The target is dephospho-CoA kinase from Porphyromonas.

Target sequence: MKPRVIGVCGLIGSGKSVVMRYFAHLGYPVYDCDDVAKEMYYIPRVRTQIAELIGLDPIDTEGRLRKTELSNALSSSLDIKTRLETIIHSALLEDFDHWCKAFSGSEVVFMESAILFSSKFNERCDVTIAVDAPEEMRRERVIRRDGDKDSQRFERVKVLQMKEAELIKHADIHIMNDNKCSIIKQLEAVSRSVFDQSIEA

Starting nanobody, numbered sequentially like the target: QVQLQESGGGLVQSGGSLRLSCAASRNISSFNEMGWYRQAPGNQRELVASILPEDIAYYVDSVKGRFTISRDIAENTVYLQMNSLNPEDTAVYYCKGLSMTLRGVNKYWGKGTQVTVSS

Here is the predicted structure of the unmutated complex.
Amino acid sequence: MKPRVIGVCGLIGSGKSVVMRYFAHLGYPVYDCDDVAKEMYYIPRVRTQIAELIGLDPIDTEGRLRKTELSNALSSSLDIKTRLETIIHSALLEDFDHWCKAFSGSEVVFMESAILFSSKFNERCDVTIAVDAPEEMRRERVIRRDGDKDSQRFERVKVLQMKEAELIKHADIHIMNDNKCSIIKQLEAVSRSVFDQSIEA
Amino acid sequence: QVQLQESGGGLVQSGGSLRLSCAASRNISSFNEMGWYRQAPGNQRELVASILPEDIAYYVDSVKGRFTISRDIAENTVYLQMNSLNPEDTAVYYCKGLSMTLRGVNKYWGKGTQVTVSS
Repeated sequence: MKPRVIGVCGLIGSGKSVVMRYFAHLGYPVYDCDDVAKEMYYIPRVRTQIAELIGLDPIDTEGRLRKTELSNALSSSLDIKTRLETIIHSALLEDFDHWCKAFSGSEVVFMESAILFSSKFNERCDVTIAVDAPEEMRRERVIRRDGDKDSQRFERVKVLQMKEAELIKHADIHIMNDNKCSIIKQLEAVSRSVFDQSIEA
Repeated sequence: QVQLQESGGGLVQSGGSLRLSCAASRNISSFNEMGWYRQAPGNQRELVASILPEDIAYYVDSVKGRFTISRDIAENTVYLQMNSLNPEDTAVYYCKGLSMTLRGVNKYWGKGTQVTVSS
């Protein structure tokens, strides 16, 4: 039996990680697309595809990711950026499909992505949850967390997330992390029927 | 089979109010989320407001402070109180219900009710 997939998204500073830690703590399997995407660069097939695209193996002779060279390639051409992202995202989705089979005994699994909608990873999800928060609050959280006093990282990522910011409105469920209503209460409300079979009857 | 039926739409002058109702054919306490969406001519359907169990509400920025979503479990009805309406609120408003169970996920839509706000 294929597990139900719940996708979780949120812009930088929204508190998406809090939601993911909550469900992980309850014992649900969690697939972090952002972290797994980094691992895709190490797959031999992916390395070959990227080398054909940019003329360089993304992994150096010591087994380390060539971050500078990849960053330069991504910034040099929209075509190269698009094609590299396609290679990585295709590998990630294949990995996700295999990962789900390993959890065929689980009723629900979670997929987390900062680009859930713009990547179309949401098409793998049965339900999508967006974690929202006011922009100024998100900015302050990132500054406090990362020590970015000038908001340079926040503003850079905000630009990168502009497409996702428009698409996130299409999520099935929206959670507001603005300290007015407990995010835990909202998570409990959302997941009630998943934990309690009697509600469906 | 769950059926959702919207009512309460109509023509109203700018600055006026309307109250939309969404009657469900089954117990609304069984939904993980219910909400109101709207679609203006030439646009895609967009979220307006949603409500979770325990009456926890979410609103998009364009309607915060003007619209209130609520529900009455005894009447199996979800409401959208719309105050301070302006012509930009003109749209067909749809009720949505989401049921997430171990056997599957079901998303139910009403057939919509027209709201027209004249200047």

All structures and binding outcomes here are computed predictions, with nothing measured.

## Mutant 1: M100F and G104D

In the binder's CDR3, M100 packs against target V127 and V194, and G104 only grazes target R4. With M100F and G104D together, predicted binding is improved, and this becomes the running best. F100 keeps methionine's contacts and adds target R4 and I6, while D104 stays marginal to R4. Fuller packing or the new negative charge could be responsible, but this mutant cannot separate them.

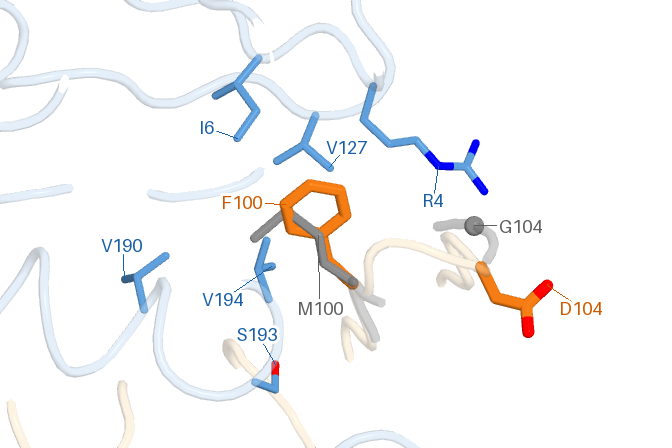
M100F and G104D near target R4, I6, V127 and V194, with old side chains gray, new ones orange and target residues blue. These views use one predicted model apiece and draw its polar contacts as dashes; some don't hold up in repeat predictions, and the text doesn't count them.

## Mutant 2: R26E and N32Y

R26E and N32Y both alter CDR1, where R26 has no lasting target contact and N32 hydrogen-bonds to target S193 and the V190 backbone. The mutant ranks far lower and is dropped. It has no reliably predicted pose. Tyrosine may be too bulky to sit against this target helix, though R26E could also contribute.

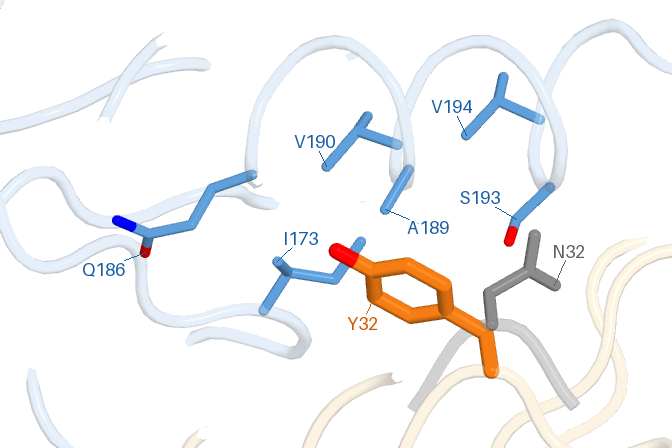
N32Y with target A189, V190 and S193.

## Mutant 3: N32Q and L52S

N32Q lengthens that same hydrogen-bonding side chain, and L52S shrinks a CDR2 leucine resting on target V190. Predicted binding is sharply reduced, so neither is kept. The model finds no convincing placement for the binder. Glutamine may overshoot asparagine's partners, or serine may leave a hydrophobic surface uncovered.

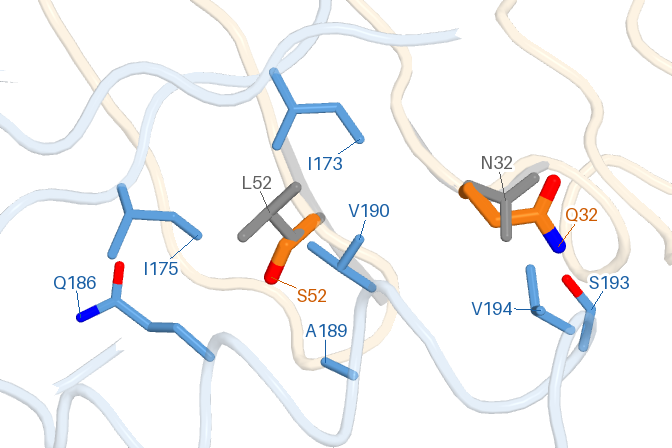
N32Q and L52S, laid onto the earlier pose, near target Q186, V190 and S193.

## Mutant 4: I56F

CDR2 residue I56 lies against target C181, K185 and Q186. I56F is predicted to boost binding and joins the running best. The ring retains those partners and reaches target A189, probably covering more of the helix face than isoleucine can.

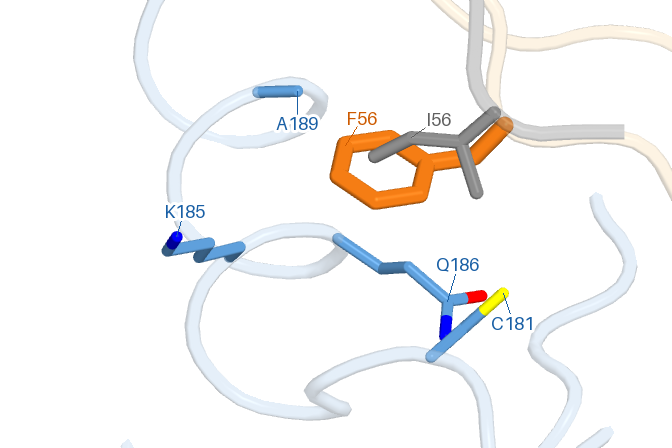
I56F with target C181, K185, Q186 and A189.

## Mutant 5: E33F

E33F replaces a CDR1 glutamate that packs on target I173. The mutant ranks higher and becomes the running best. F33 spans target I173, V190 and V194, and binder P53 gains contact with target S193. A nonpolar ring likely suits this patch between strand and helix better than a charge that is costly to bury.

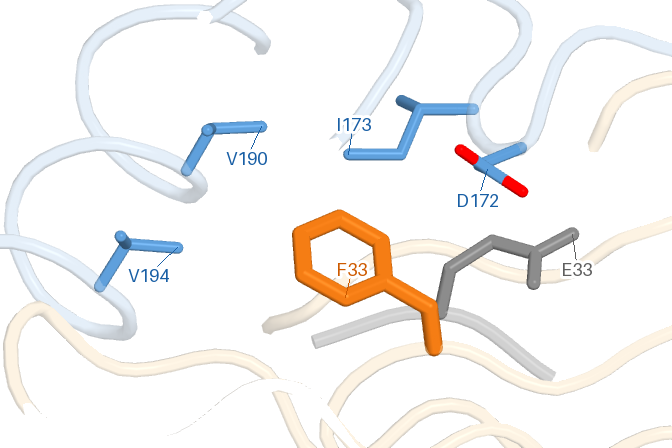
E33F with target I173, V190 and V194.

## Mutant 6: L102P

L102 in CDR3 touches target E107 and F195, and its backbone hydrogen-bonds to target R4. With L102P, predicted binding is unchanged, so leucine stays. Proline preserves these interactions and adds target V108 and V194. Elsewhere, binder P53 gains target V190 while binder F100 loses target I173, so the changes may cancel.

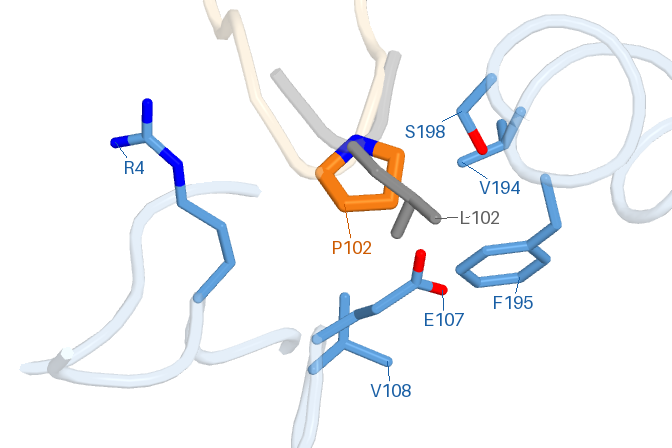
L102P with target R4, E107, V108, V194 and F195.

## Mutant 7: Y58K

Y58K swaps out a CDR2 tyrosine that hydrogen-bonds to target D132 and packs against it, H174 and M176. The mutation is predicted to diminish binding and is discarded. Lysine forms a salt bridge with D132 and still touches H174 and M176, but a flexible chain probably covers these strand residues less well than a flat ring.

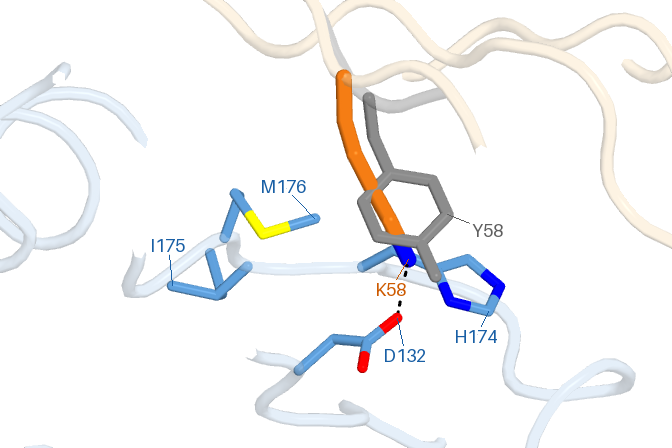
Y58K with target D132, H174 and M176.

## Mutant 8: F100L

Binder F100 now sits among target I6, V127, I173 and V194. F100L leaves predicted binding about the same and is not adopted. Leucine holds only V127 and V194, while binder P53 picks up target V190. A smaller hydrophobic side chain appears sufficient here.

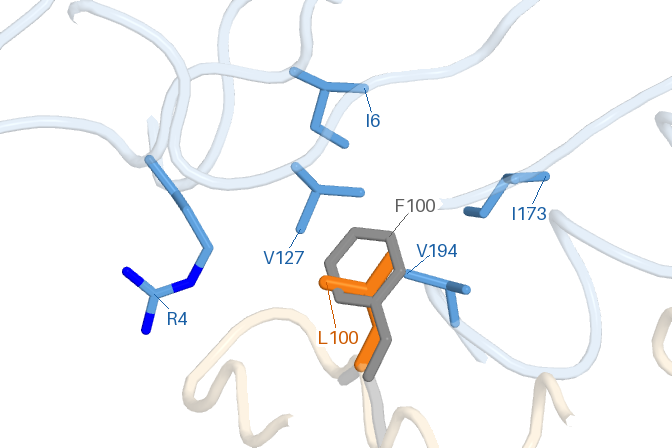
F100L with target I6, V127, I173 and V194.

## Mutant 9: D104G

D104G restores the original glycine in CDR3, where aspartate hardly touches target R4. Predicted binding is greatly reduced, and D104 stays. Glycine is equally peripheral, yet binder F33 loses target V190 and V194, and binder L52 loses target Q186. The local contacts do not explain this; aspartate may steady the loop or attract R4 from a distance.

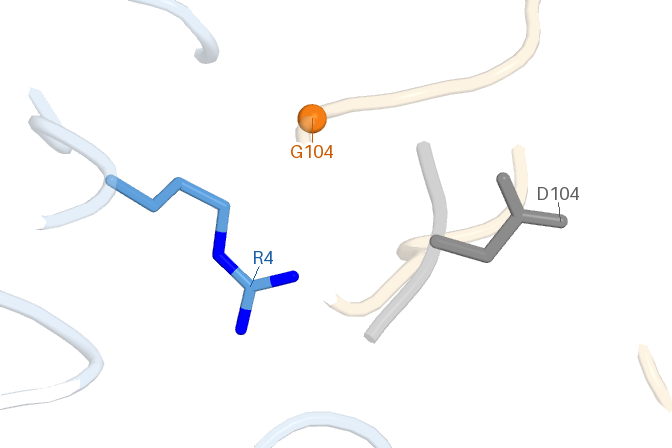
D104G beside target R4, with the old binder laid onto the new pose.

## Mutant 10: F100M

F100M returns methionine to the site lined by target I6, V127, I173 and V194. It ranks about level, so phenylalanine remains. M100 keeps all but I173; binder P53 gains target V190 and binder V105 loses target R4. Together, the two reversions suggest that G104D drove the improvement in mutant 1.

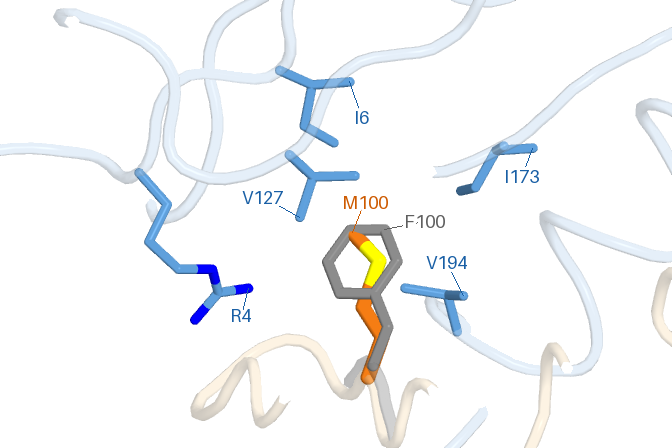
F100M with target I6, V127, I173 and V194.

## Mutant 11: D104Q

D104Q puts a longer, neutral side chain in place of the aspartate skirting target R4. This mutant ranks lower and is set aside. Glutamine also makes little contact, and the backbone of binder L102 loses its hydrogen bond to R4. Since glycine and glutamine both fall short, aspartate's charge or compact polar shape may help position CDR3.

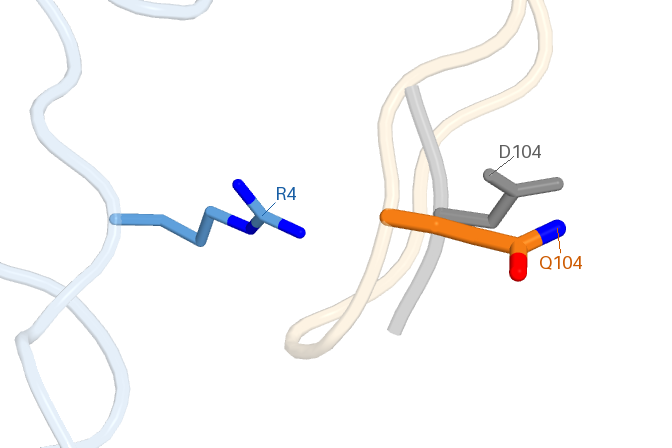
D104Q beside target R4.

## Mutant 12: L52M

In the running best, CDR2 residue L52 leans on target Q186. Predicted binding is essentially unchanged by L52M, which is not carried forward. Methionine also reaches target V190, but its greater flexibility may offset the extra packing.

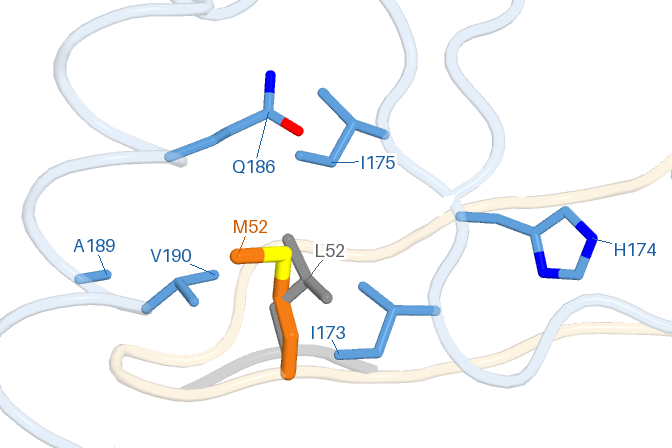
L52M with target Q186 and V190.

## Mutant 13: Y58Q and V105T

Y58Q removes the CDR2 ring from target D132, H174 and M176, and V105T adds polarity where CDR3 packs on target R4 and V127. The pair is predicted to diminish binding, and neither is retained.

Q58 touches M176 and hydrogen-bonds to its backbone and to target Q186, but leaves D132 and H174. T105 trades its packing for a hydrogen bond to R4, which the backbones of binder T101 and D104 also engage. Binder F100 loses target I173 as P53 gains target V190. The new hydrogen bonds seemingly fail to repay the lost packing, though either mutation could be responsible.

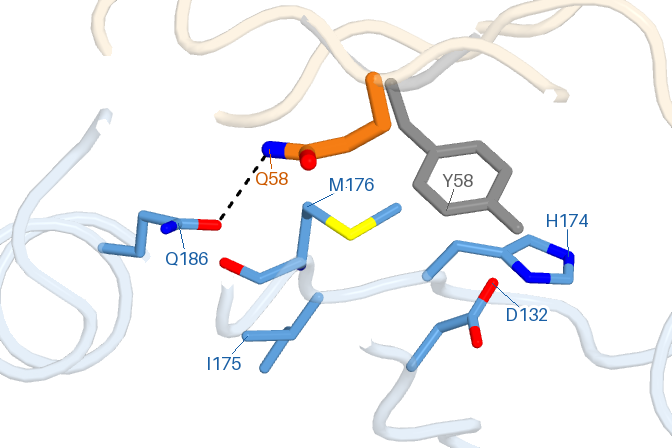
Y58Q with target D132, H174, M176 and Q186.

## Mutant 14: R103T

R103 in CDR3 hydrogen-bonds to target R4 through its backbone. R103T ranks about the same, and arginine stays. Threonine makes the same bond, so the side chain probably matters little.

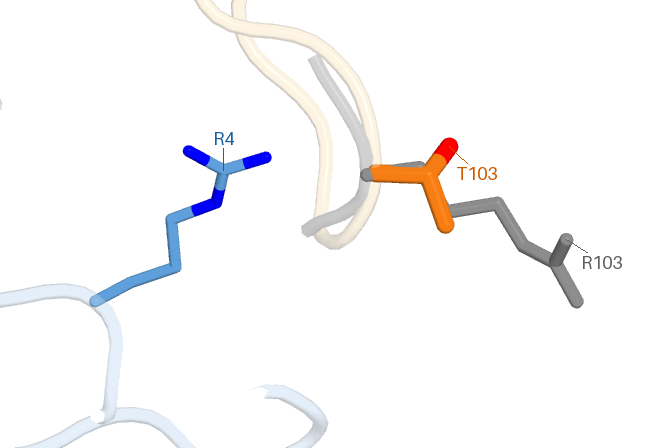
R103T beside target R4.

## Mutant 15: L102R

L102R brings a positive charge to the CDR3 position that contacts target R4, E107 and F195. Predicted binding holds steady, leaving the running best as it is. Arginine keeps leucine's contacts and adds a salt bridge to E107 and hydrogen bonds to the target backbone at V194 and F195. These may barely repay the cost of displacing water and ordering a long side chain.

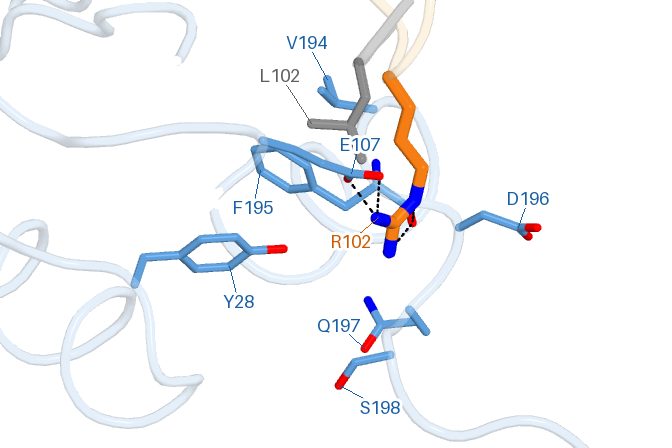
L102R with target E107, V194 and F195.

## Mutant 16: P53D

CDR2 residue P53 nestles against target A189 and S193. P53D is predicted to diminish binding severely and is dropped. Aspartate forms a salt bridge with target R192, but binder E54 loses its own, and both E54 and F56 leave target A189. Binder N32 gains packing on S193. Proline likely shapes the loop so that its neighbors meet the helix.

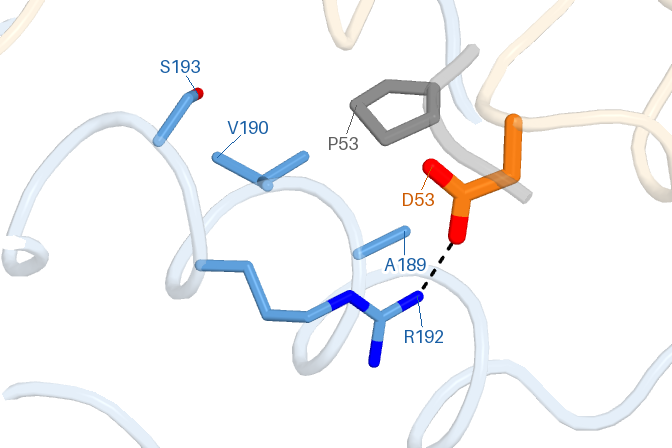
P53D with target A189, R192 and S193.

## Mutant 17: F33W

F33W enlarges the CDR1 ring lying across target I173, V190 and V194. Predicted binding is reduced, so F33 remains. Tryptophan touches only I173, which binder F100 now loses. The larger ring probably cannot settle into the space phenylalanine fills.

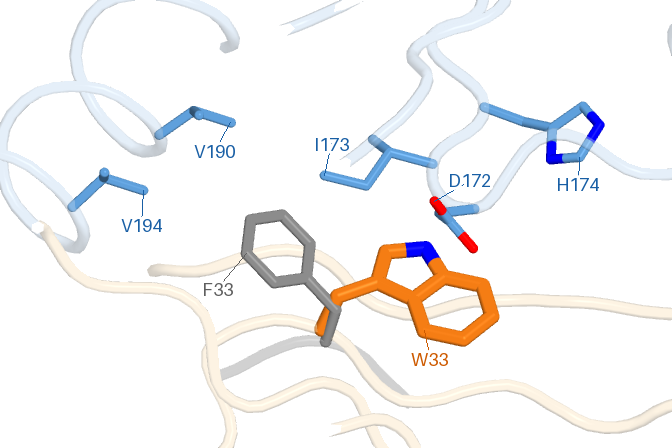
F33W with target I173, V190 and V194.

## Mutant 18: L98I

L98 in CDR3 rests on target I173. With L98I, predicted binding shows no clear change, and leucine is kept. Isoleucine shifts to target D172 while binder P53 gains target V190, apparently an even exchange.

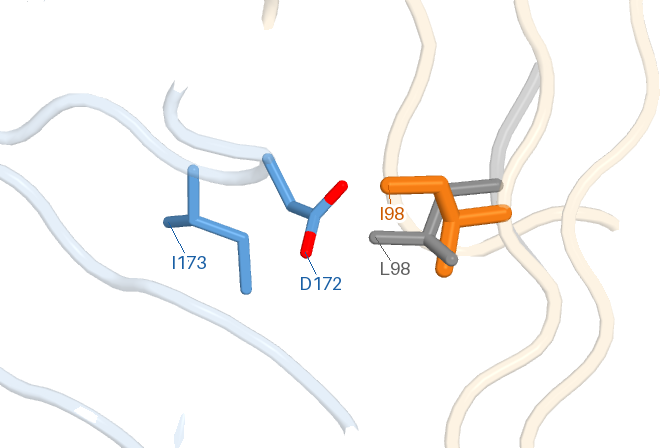
L98I with target D172 and I173.

## What the predictions favor

The overall best is mutant 5, carrying E33F, I56F, M100F and G104D. It ranks far higher than the starting nanobody, and its interface is predicted with confidence.

Final sequence: QVQLQESGGGLVQSGGSLRLSCAASRNISSFNFMGWYRQAPGNQRELVASILPEDFAYYVDSVKGRFTISRDIAENTVYLQMNSLNPEDTAVYYCKGLSFTLRDVNKYWGKGTQVTVSS

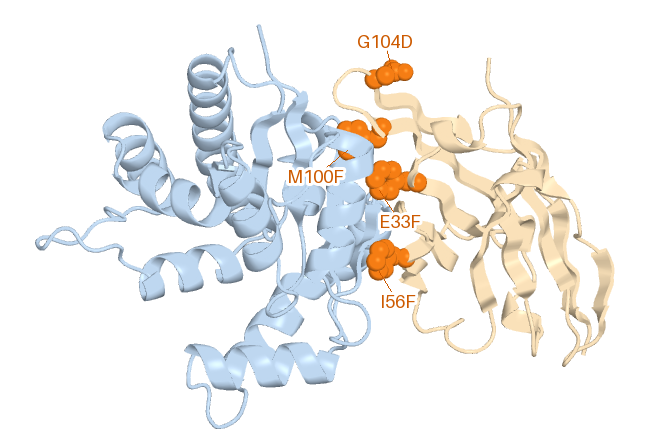
The final complex, with the target pale blue, the binder pale orange and side chains that differ from the start as orange spheres.

The predictions favor well-fitted nonpolar cover of the target's strands and adjoining helix. Binder position 33 prefers phenylalanine over glutamate or tryptophan against target I173, V190 and V194. Phenylalanine at 56 suits target C181, K185, Q186 and A189, and tyrosine at 58 suits target D132, H174 and M176. Position 100 accepts phenylalanine, leucine or methionine against target V127 and V194.

Binder P53 appears to hold CDR2 on the helix, and aspartate is favored at 104 despite its scant contact. N32, bonded to target S193, is prudent to keep, although it was only changed in paired mutations. The salt bridges from binder E54 to target R192, and from binder K96 and K107 to target D172, are present but were not tested directly. Positions 52, 98, 102 and 103 tolerate the single substitutions tried.

The main things to avoid are charge or excess bulk at 33, glycine or glutamine at 104, and giving up the ring at 53 or 58 for a new salt bridge.